# Designing a minibinder for cytochrome b-c1 complex subunit 7

The target, cytochrome b-c1 complex subunit 7: MALLRLGNRLWLNFCKSYQASVVSSLNQYGLKYDDIKVEDEDYQKALSRMSPEELQLRARRFKRAFDIDVKRKYLPEDLQKLQQPLEPYATKLIDDAKERRIEREILNTYN

The starting binder: SEHNMIFNSFKSLLSKIQQILGLRIKLFNIRNLAKKGLLKGFMTDEQVDDLEDYIEERIDELAEEIYEENQ

Predicted starting complex, target first:
Amino acid sequence: MALLRLGNRLWLNFCKSYQASVVSSLNQYGLKYDDIKVEDEDYQKALSRMSPEELQLRARRFKRAFDIDVKRKYLPEDLQKLQQPLEPYATKLIDDAKERRIEREILNTYN
Amino acid sequence: SEHNMIFNSFKSLLSKIQQILGLRIKLFNIRNLAKKGLLKGFMTDEQVDDLEDYIEERIDELAEEIYEENQ
């Protein structure tokens, strides 16, 4: 039992460190987690259903991050602290698109 | 139409930039976790180096595609 508890503690420390590293890197580029998800079929459908305003904000984040990356710099520290990298904007739309695609596939199987 | 071609070119450029940025985030996190010793037991040092090299090569390929499309 002590060995299993040690293994779980090491795994939890890894997950905490990974999450902190991801948040730190997103802040350094001014990006959100939903920005860097794989653009599969469901993600592309979600993008097609986003408001023009959210799409413009997304494009501006990408332009800024790309410029920062080319210059080998990071977002200023005061701006990094203002970022909300884990605030979702596409997650619901992606999940909805996935659910509808699966339902469509099931219905096509029965007819 | 010419408007659809311009819009599709912008979407293609934005998608390639997105892929580069996603790979940059992955590369940063792999390096940070490796530096802290947190990848030990999951990956050898050689496997980490190979993964970093692969990611850097993918980024270079995408950057070359952007350059070629804007010639």

All structures and outcomes here are computed rather than measured, and real binding may differ.

## Glutamine 18 to threonine

Does swapping binder glutamine 18 to threonine leave predicted binding intact? No, it impairs it, so the starting binder remains the reference, the best design so far on which each mutant is built.

Gln18 hydrogen-bonds to the backbone of target Asp35 and Lys37 and rests against Glu39 and Phe62. Threonine, probably too short to reach that backbone, keeps only Phe62, and the binder shifts.

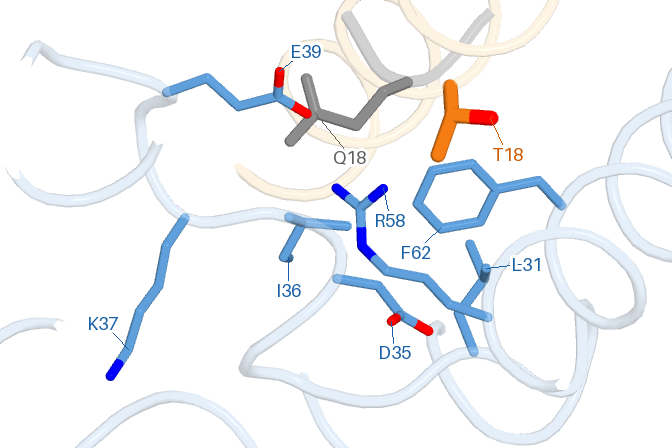
Binder glutamine 18 (gray) to threonine (orange), with target residues including Asp35, Lys37 and Phe62 in blue. The close-ups each come from a single predicted structure, whose polar contacts are dashed; a bond that most other predictions lack is treated as absent in the text.

## Leucine 14 to phenylalanine

True or false: binder leucine 14 to phenylalanine strengthens predicted binding? False; it gets much weaker.

Leu14 sits against Ala59 and Phe62 on a target helix. Phenylalanine keeps Ala59 but trades Phe62 for Lys63, suggesting that the ring fits this spot poorly.

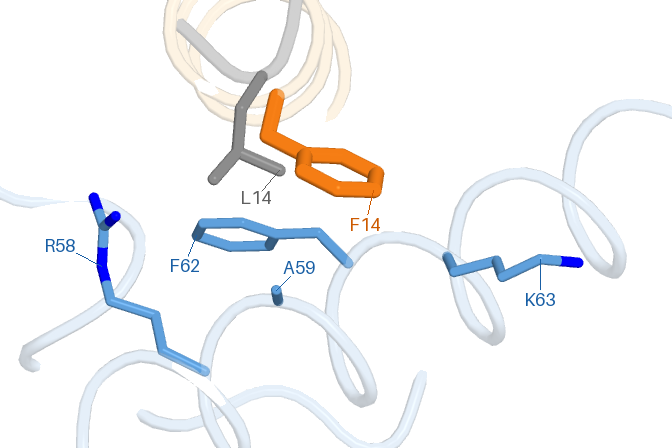
Leucine 14 to phenylalanine, with target Ala59, Phe62 and Lys63.

## Leucine 14 to isoleucine, isoleucine 25 to tyrosine

What is the predicted effect of binder leucine 14 to isoleucine plus isoleucine 25 to tyrosine? Negative, and strongly so.

Ile25 nestles among target Ser25, Leu26, Tyr29, Leu31 and Ile36. The mutant cannot be placed reliably. Tyrosine may overfill this largely hydrophobic pocket, or altered branching at binder position 14 may contribute.

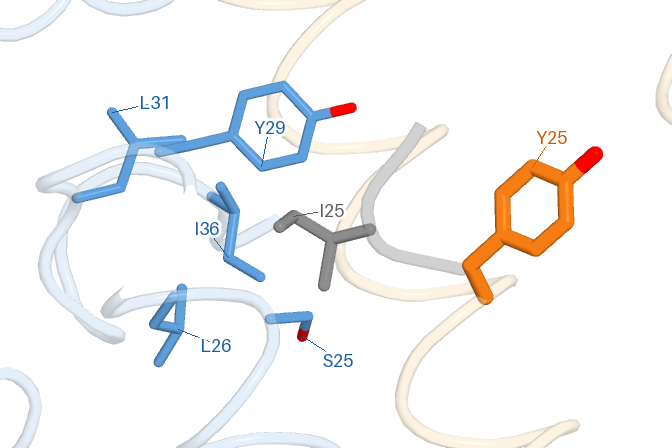
Isoleucine 25 to tyrosine, overlaid on the reference pose, with target Leu26, Tyr29 and Ile36.

## Asparagine 32 to aspartate

Is modelled binding worse or better with binder asparagine 32 to aspartate? Neither; it is essentially unchanged, and the reference stays.

Either side chain hydrogen-bonds to target Ser21, which may explain the tolerance. Aspartate also presses against that serine, while binder Ile25 loses target Leu31 and binder Asn29 loses its bond to target Val22's backbone.

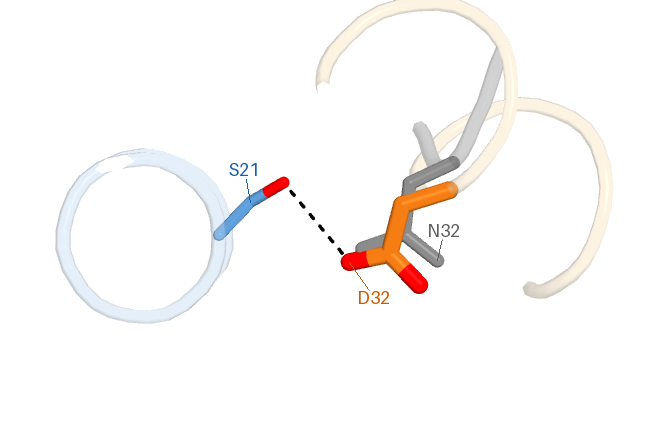
Asparagine 32 to aspartate, with target Ser21.

## Serine 15 to alanine, arginine 24 to glutamate

Does binder serine 15 to alanine with arginine 24 to glutamate hurt or help predicted binding? It hurts badly.

Ser15 hydrogen-bonds to target Glu39, and binder Arg24 forms a salt bridge with target Asp69. No dependable complex emerges for the mutant. Alanine lacks the hydroxyl, and glutamate probably repels Asp69.

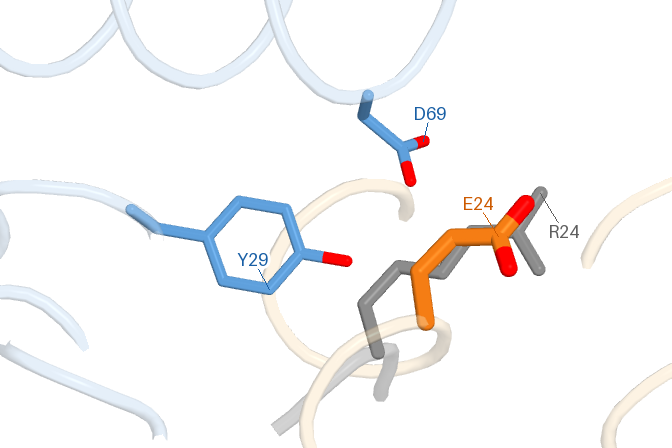
Arginine 24 to glutamate, overlaid on the reference pose, with target Tyr29 and Asp69.

## Arginine 24 to phenylalanine, leucine 39 to phenylalanine

Does predicted binding survive binder arginine 24 to phenylalanine and leucine 39 to phenylalanine? No, it is severely impaired.

The mutant's placement is uncertain. Leu39, in a binder loop, has no consistent target contact in the reference, so losing the charge facing target Asp69 is the likelier cause, though the swaps are not separated.

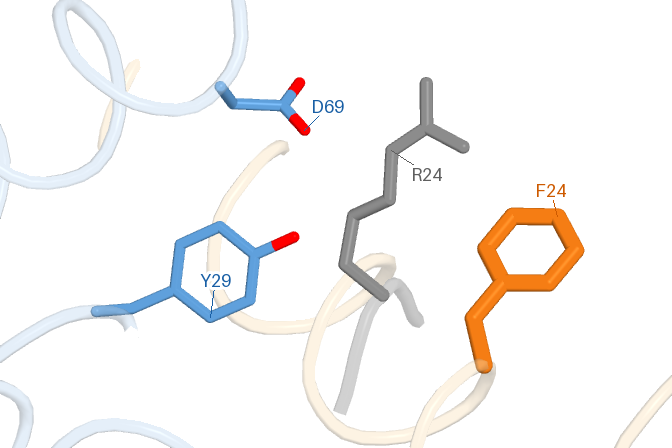
Arginine 24 to phenylalanine, with target Tyr29 and Asp69.

## Arginine 24 to serine, leucine 33 to isoleucine

True or false: binder arginine 24 to serine with leucine 33 to isoleucine strengthens computed binding? False; it weakens sharply.

No convincing bound arrangement appears. Serine cannot form the salt bridge to target Asp69, and isoleucine might disturb the contact Leu33 makes with target Tyr18.

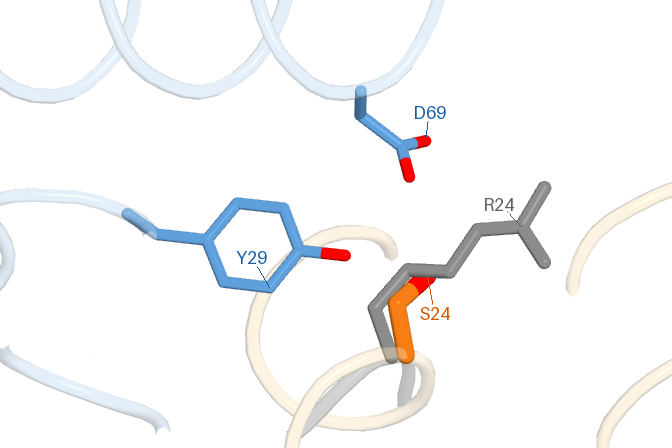
Arginine 24 to serine, overlaid on the reference pose, with target Tyr29 and Asp69.

## Arginine 24 to valine, phenylalanine 28 to tyrosine

What is the expected effect on binding of binder arginine 24 to valine plus phenylalanine 28 to tyrosine? Strongly negative.

Phe28 lies against target Ser25 and Gln28, but the mutant's position is too uncertain to show what tyrosine does there. Valine's inability to pair with target Asp69 plausibly contributes.

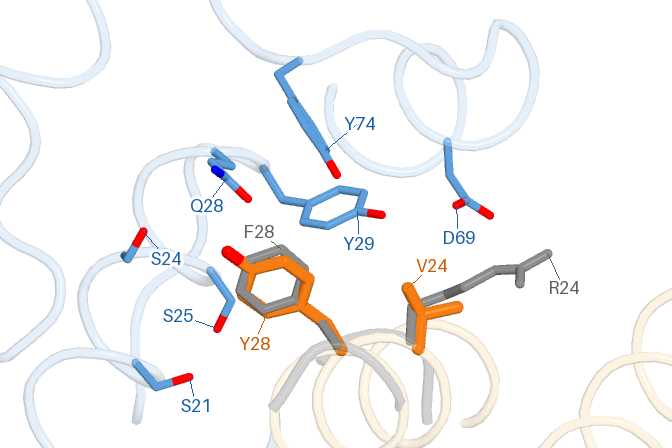
Arginine 24 to valine and phenylalanine 28 to tyrosine, overlaid on the reference pose, with target Ser25, Gln28 and Asp69.

## Serine 15 to histidine, leucine 38 to tryptophan

Is predicted binding worse or better with binder serine 15 to histidine and leucine 38 to tryptophan? Neither; it is about the same, and the swaps are not kept.

Histidine preserves the hydrogen bond to target Glu39. In the binder loop, tryptophan retains target Phe14, adds Asn13 and hydrogen-bonds to Ser17. Extra contacts do not necessarily improve a design.

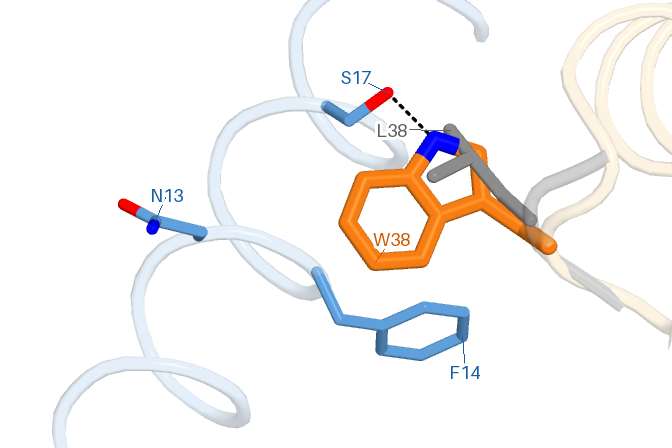
Leucine 38 to tryptophan, with target Asn13, Phe14 and Ser17.

## Glutamine 18 to tyrosine

Does binder glutamine 18 to tyrosine hurt or help modelled binding? It hurts greatly.

The mutant has no trustworthy placement. A rigid ring probably cannot reproduce the glutamine amide's bonds to the target loop backbone at Asp35 and Lys37.

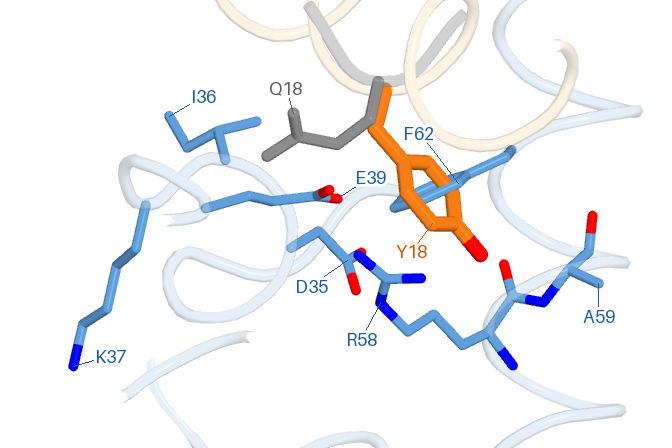
Glutamine 18 to tyrosine, overlaid on the reference pose, with target Asp35, Lys37 and Phe62.

## Phenylalanine 28 to asparagine, asparagine 32 to aspartate

Do binder phenylalanine 28 to asparagine and asparagine 32 to aspartate leave predicted binding intact? Yes, and they improve it. This mutant becomes the reference.

Asn28 replaces ring packing on target Ser25 and Gln28 with a hydrogen bond to Ser25, which binder Asn29 gives up. Binder Asp32 still bonds to target Ser21. Binder Arg24, Asn29 and Leu33 gain contacts with target Tyr29, Tyr18 and Phe14, respectively. Since aspartate alone is neutral, the gain probably involves the small amide suiting this polar patch, perhaps with aspartate's help.

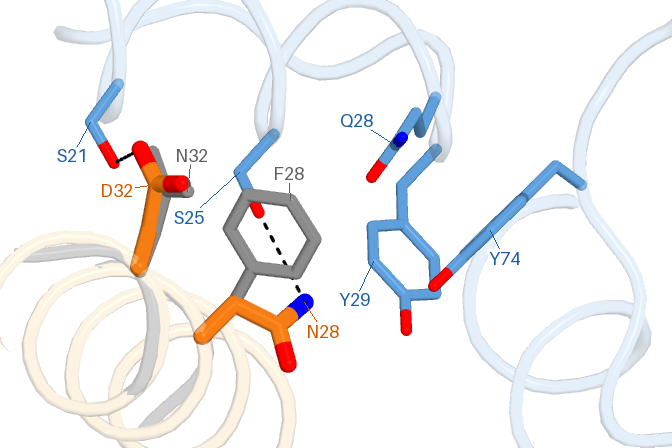
Phenylalanine 28 to asparagine and asparagine 32 to aspartate, with target Ser21, Ser25 and Gln28.

## Asparagine 28 to lysine, leucine 38 to glutamate

True or false: binder asparagine 28 to lysine with leucine 38 to glutamate strengthens predicted binding? False; it gets weaker.

Lysine hydrogen-bonds to target Gln28 instead of Ser25 and reaches Tyr74. Glutamate leaves target Phe14 for Ser17, and the newly gained contacts with target Tyr29 and Tyr18 disappear. Reduced packing on these rings may explain the decline, but neither swap is isolated.

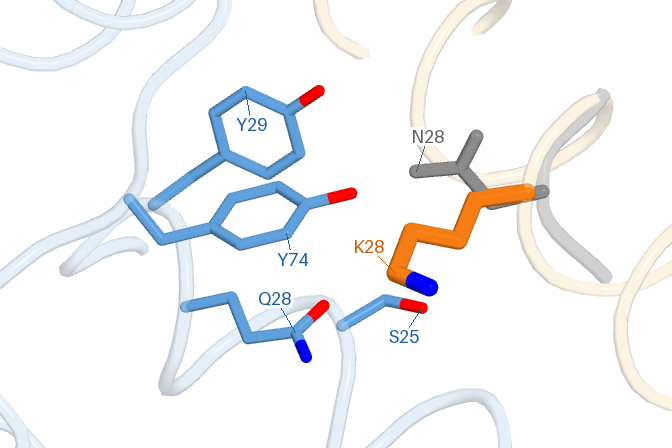
Asparagine 28 to lysine, with target Ser25, Gln28 and Tyr74.

## Leucine 14 to glutamine, isoleucine 17 to methionine

What is the computed effect of binder leucine 14 to glutamine plus isoleucine 17 to methionine? Negative.

Methionine keeps isoleucine's contacts with target Phe62 and Phe66, while glutamine holds Phe62 but loses Ala59. Leucine's shape and hydrophobicity may both matter, although methionine could share the blame.

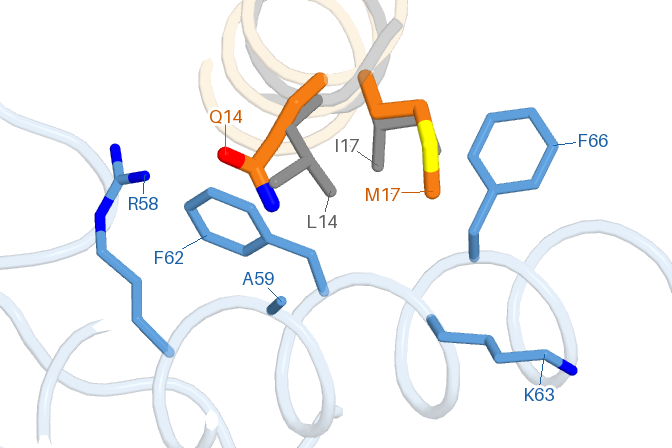
Leucine 14 to glutamine and isoleucine 17 to methionine, with target Ala59, Phe62 and Phe66.

## Leucine 21 to valine

Is predicted binding worse or better with binder leucine 21 to valine? Far worse.

Leu21 fits among target Leu31, Phe62 and Ala65. The shorter valine no longer reaches Phe62, probably leaving a gap in the hydrophobic centre of the interface.

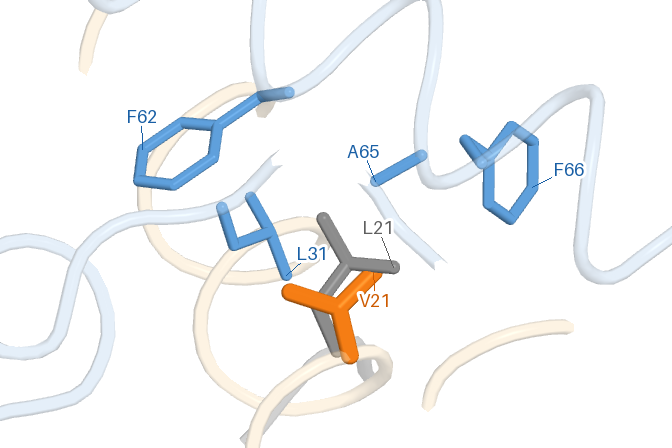
Leucine 21 to valine, with target Leu31, Phe62 and Ala65.

## Arginine 24 to threonine

Does binder arginine 24 to threonine hurt or help expected binding? It hurts severely.

Arg24 leans on target Tyr29 and pairs with Asp69. This swap alone leaves the binder without a reliable placement, supporting the inference that arginine's reach and positive charge matter.

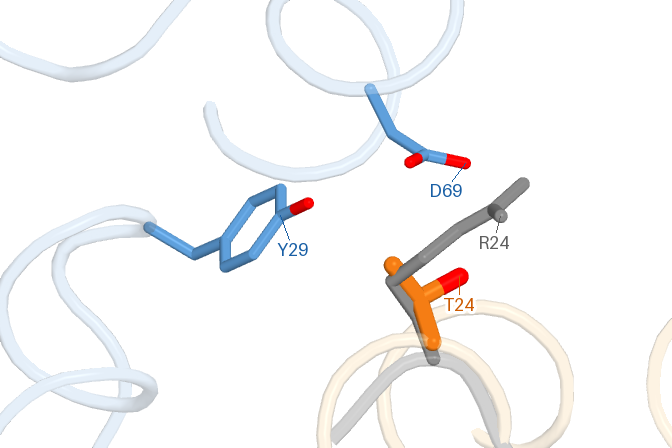
Arginine 24 to threonine, overlaid on the reference pose, with target Tyr29 and Asp69.

## Glutamine 18 to valine, leucine 38 to isoleucine

Do binder glutamine 18 to valine and leucine 38 to isoleucine leave modelled binding intact? No, they greatly impair it.

Valine touches target Leu31 and Phe62 but cannot make glutamine's hydrogen bonds, and isoleucine moves from target Phe14 to Ser17. The binder shifts, and its Leu14, Ile20 and Leu21 lose some packing. The missing amide is a likely contributor, as in the other swaps at position 18.

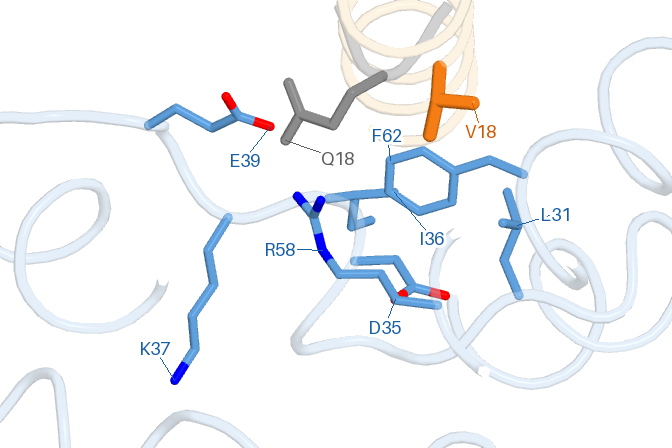
Glutamine 18 to valine, with target Leu31, Asp35, Lys37 and Phe62.

## Asparagine 29 to threonine

True or false: binder asparagine 29 to threonine strengthens predicted binding? True; it improves, and this mutant becomes the reference.

Threonine stays against target Tyr18 and Val22 but drops the hydrogen bond to Ser21. Binder Asn28 switches its bond from target Ser25 to Tyr29, and binder Phe42 gains target Trp11. Threonine's methyl group may suit its hydrophobic neighbours, though the contacts do not settle the cause.

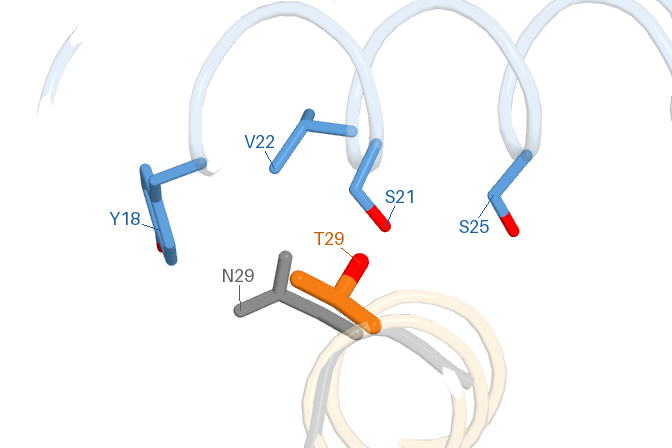
Asparagine 29 to threonine, with target Tyr18, Ser21 and Val22.

## What this target wants from a binder

The best design overall carries phenylalanine 28 to asparagine, asparagine 29 to threonine and asparagine 32 to aspartate. It is predicted to bind better than the start, with a confidently modelled interface.

Its sequence: SEHNMIFNSFKSLLSKIQQILGLRIKLNTIRDLAKKGLLKGFMTDEQVDDLEDYIEERIDELAEEIYEENQ

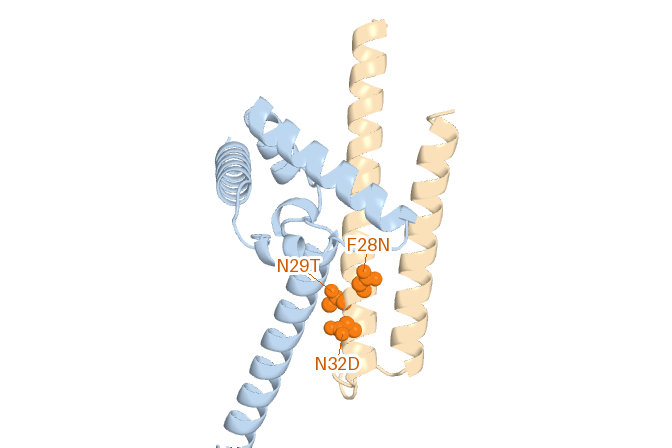
The final complex, with the target pale blue, the binder pale orange and the changed side chains as orange spheres.

The predictions favor a binder helix with polar anchors: Gln18 for the target backbone at Asp35 and Lys37, and Arg24 for target Asp69. Around these they favor closely fitting aliphatic side chains, especially binder Leu14 and Leu21 against target Phe62. Binder Ile17 and Ile25 extend that surface, though neither is tested alone.

Farther along the binder, they favor modest sizes: asparagine at 28, threonine at 29 and a hydrogen-bonding partner for target Ser21 at 32. Binder positions 15 and 38 accept histidine and tryptophan together, without predicted gain. The swaps to avoid on the binder are those that remove the amide at 18 or the positive charge at 24, shorten Leu21, or put a ring at 14 and possibly at 25.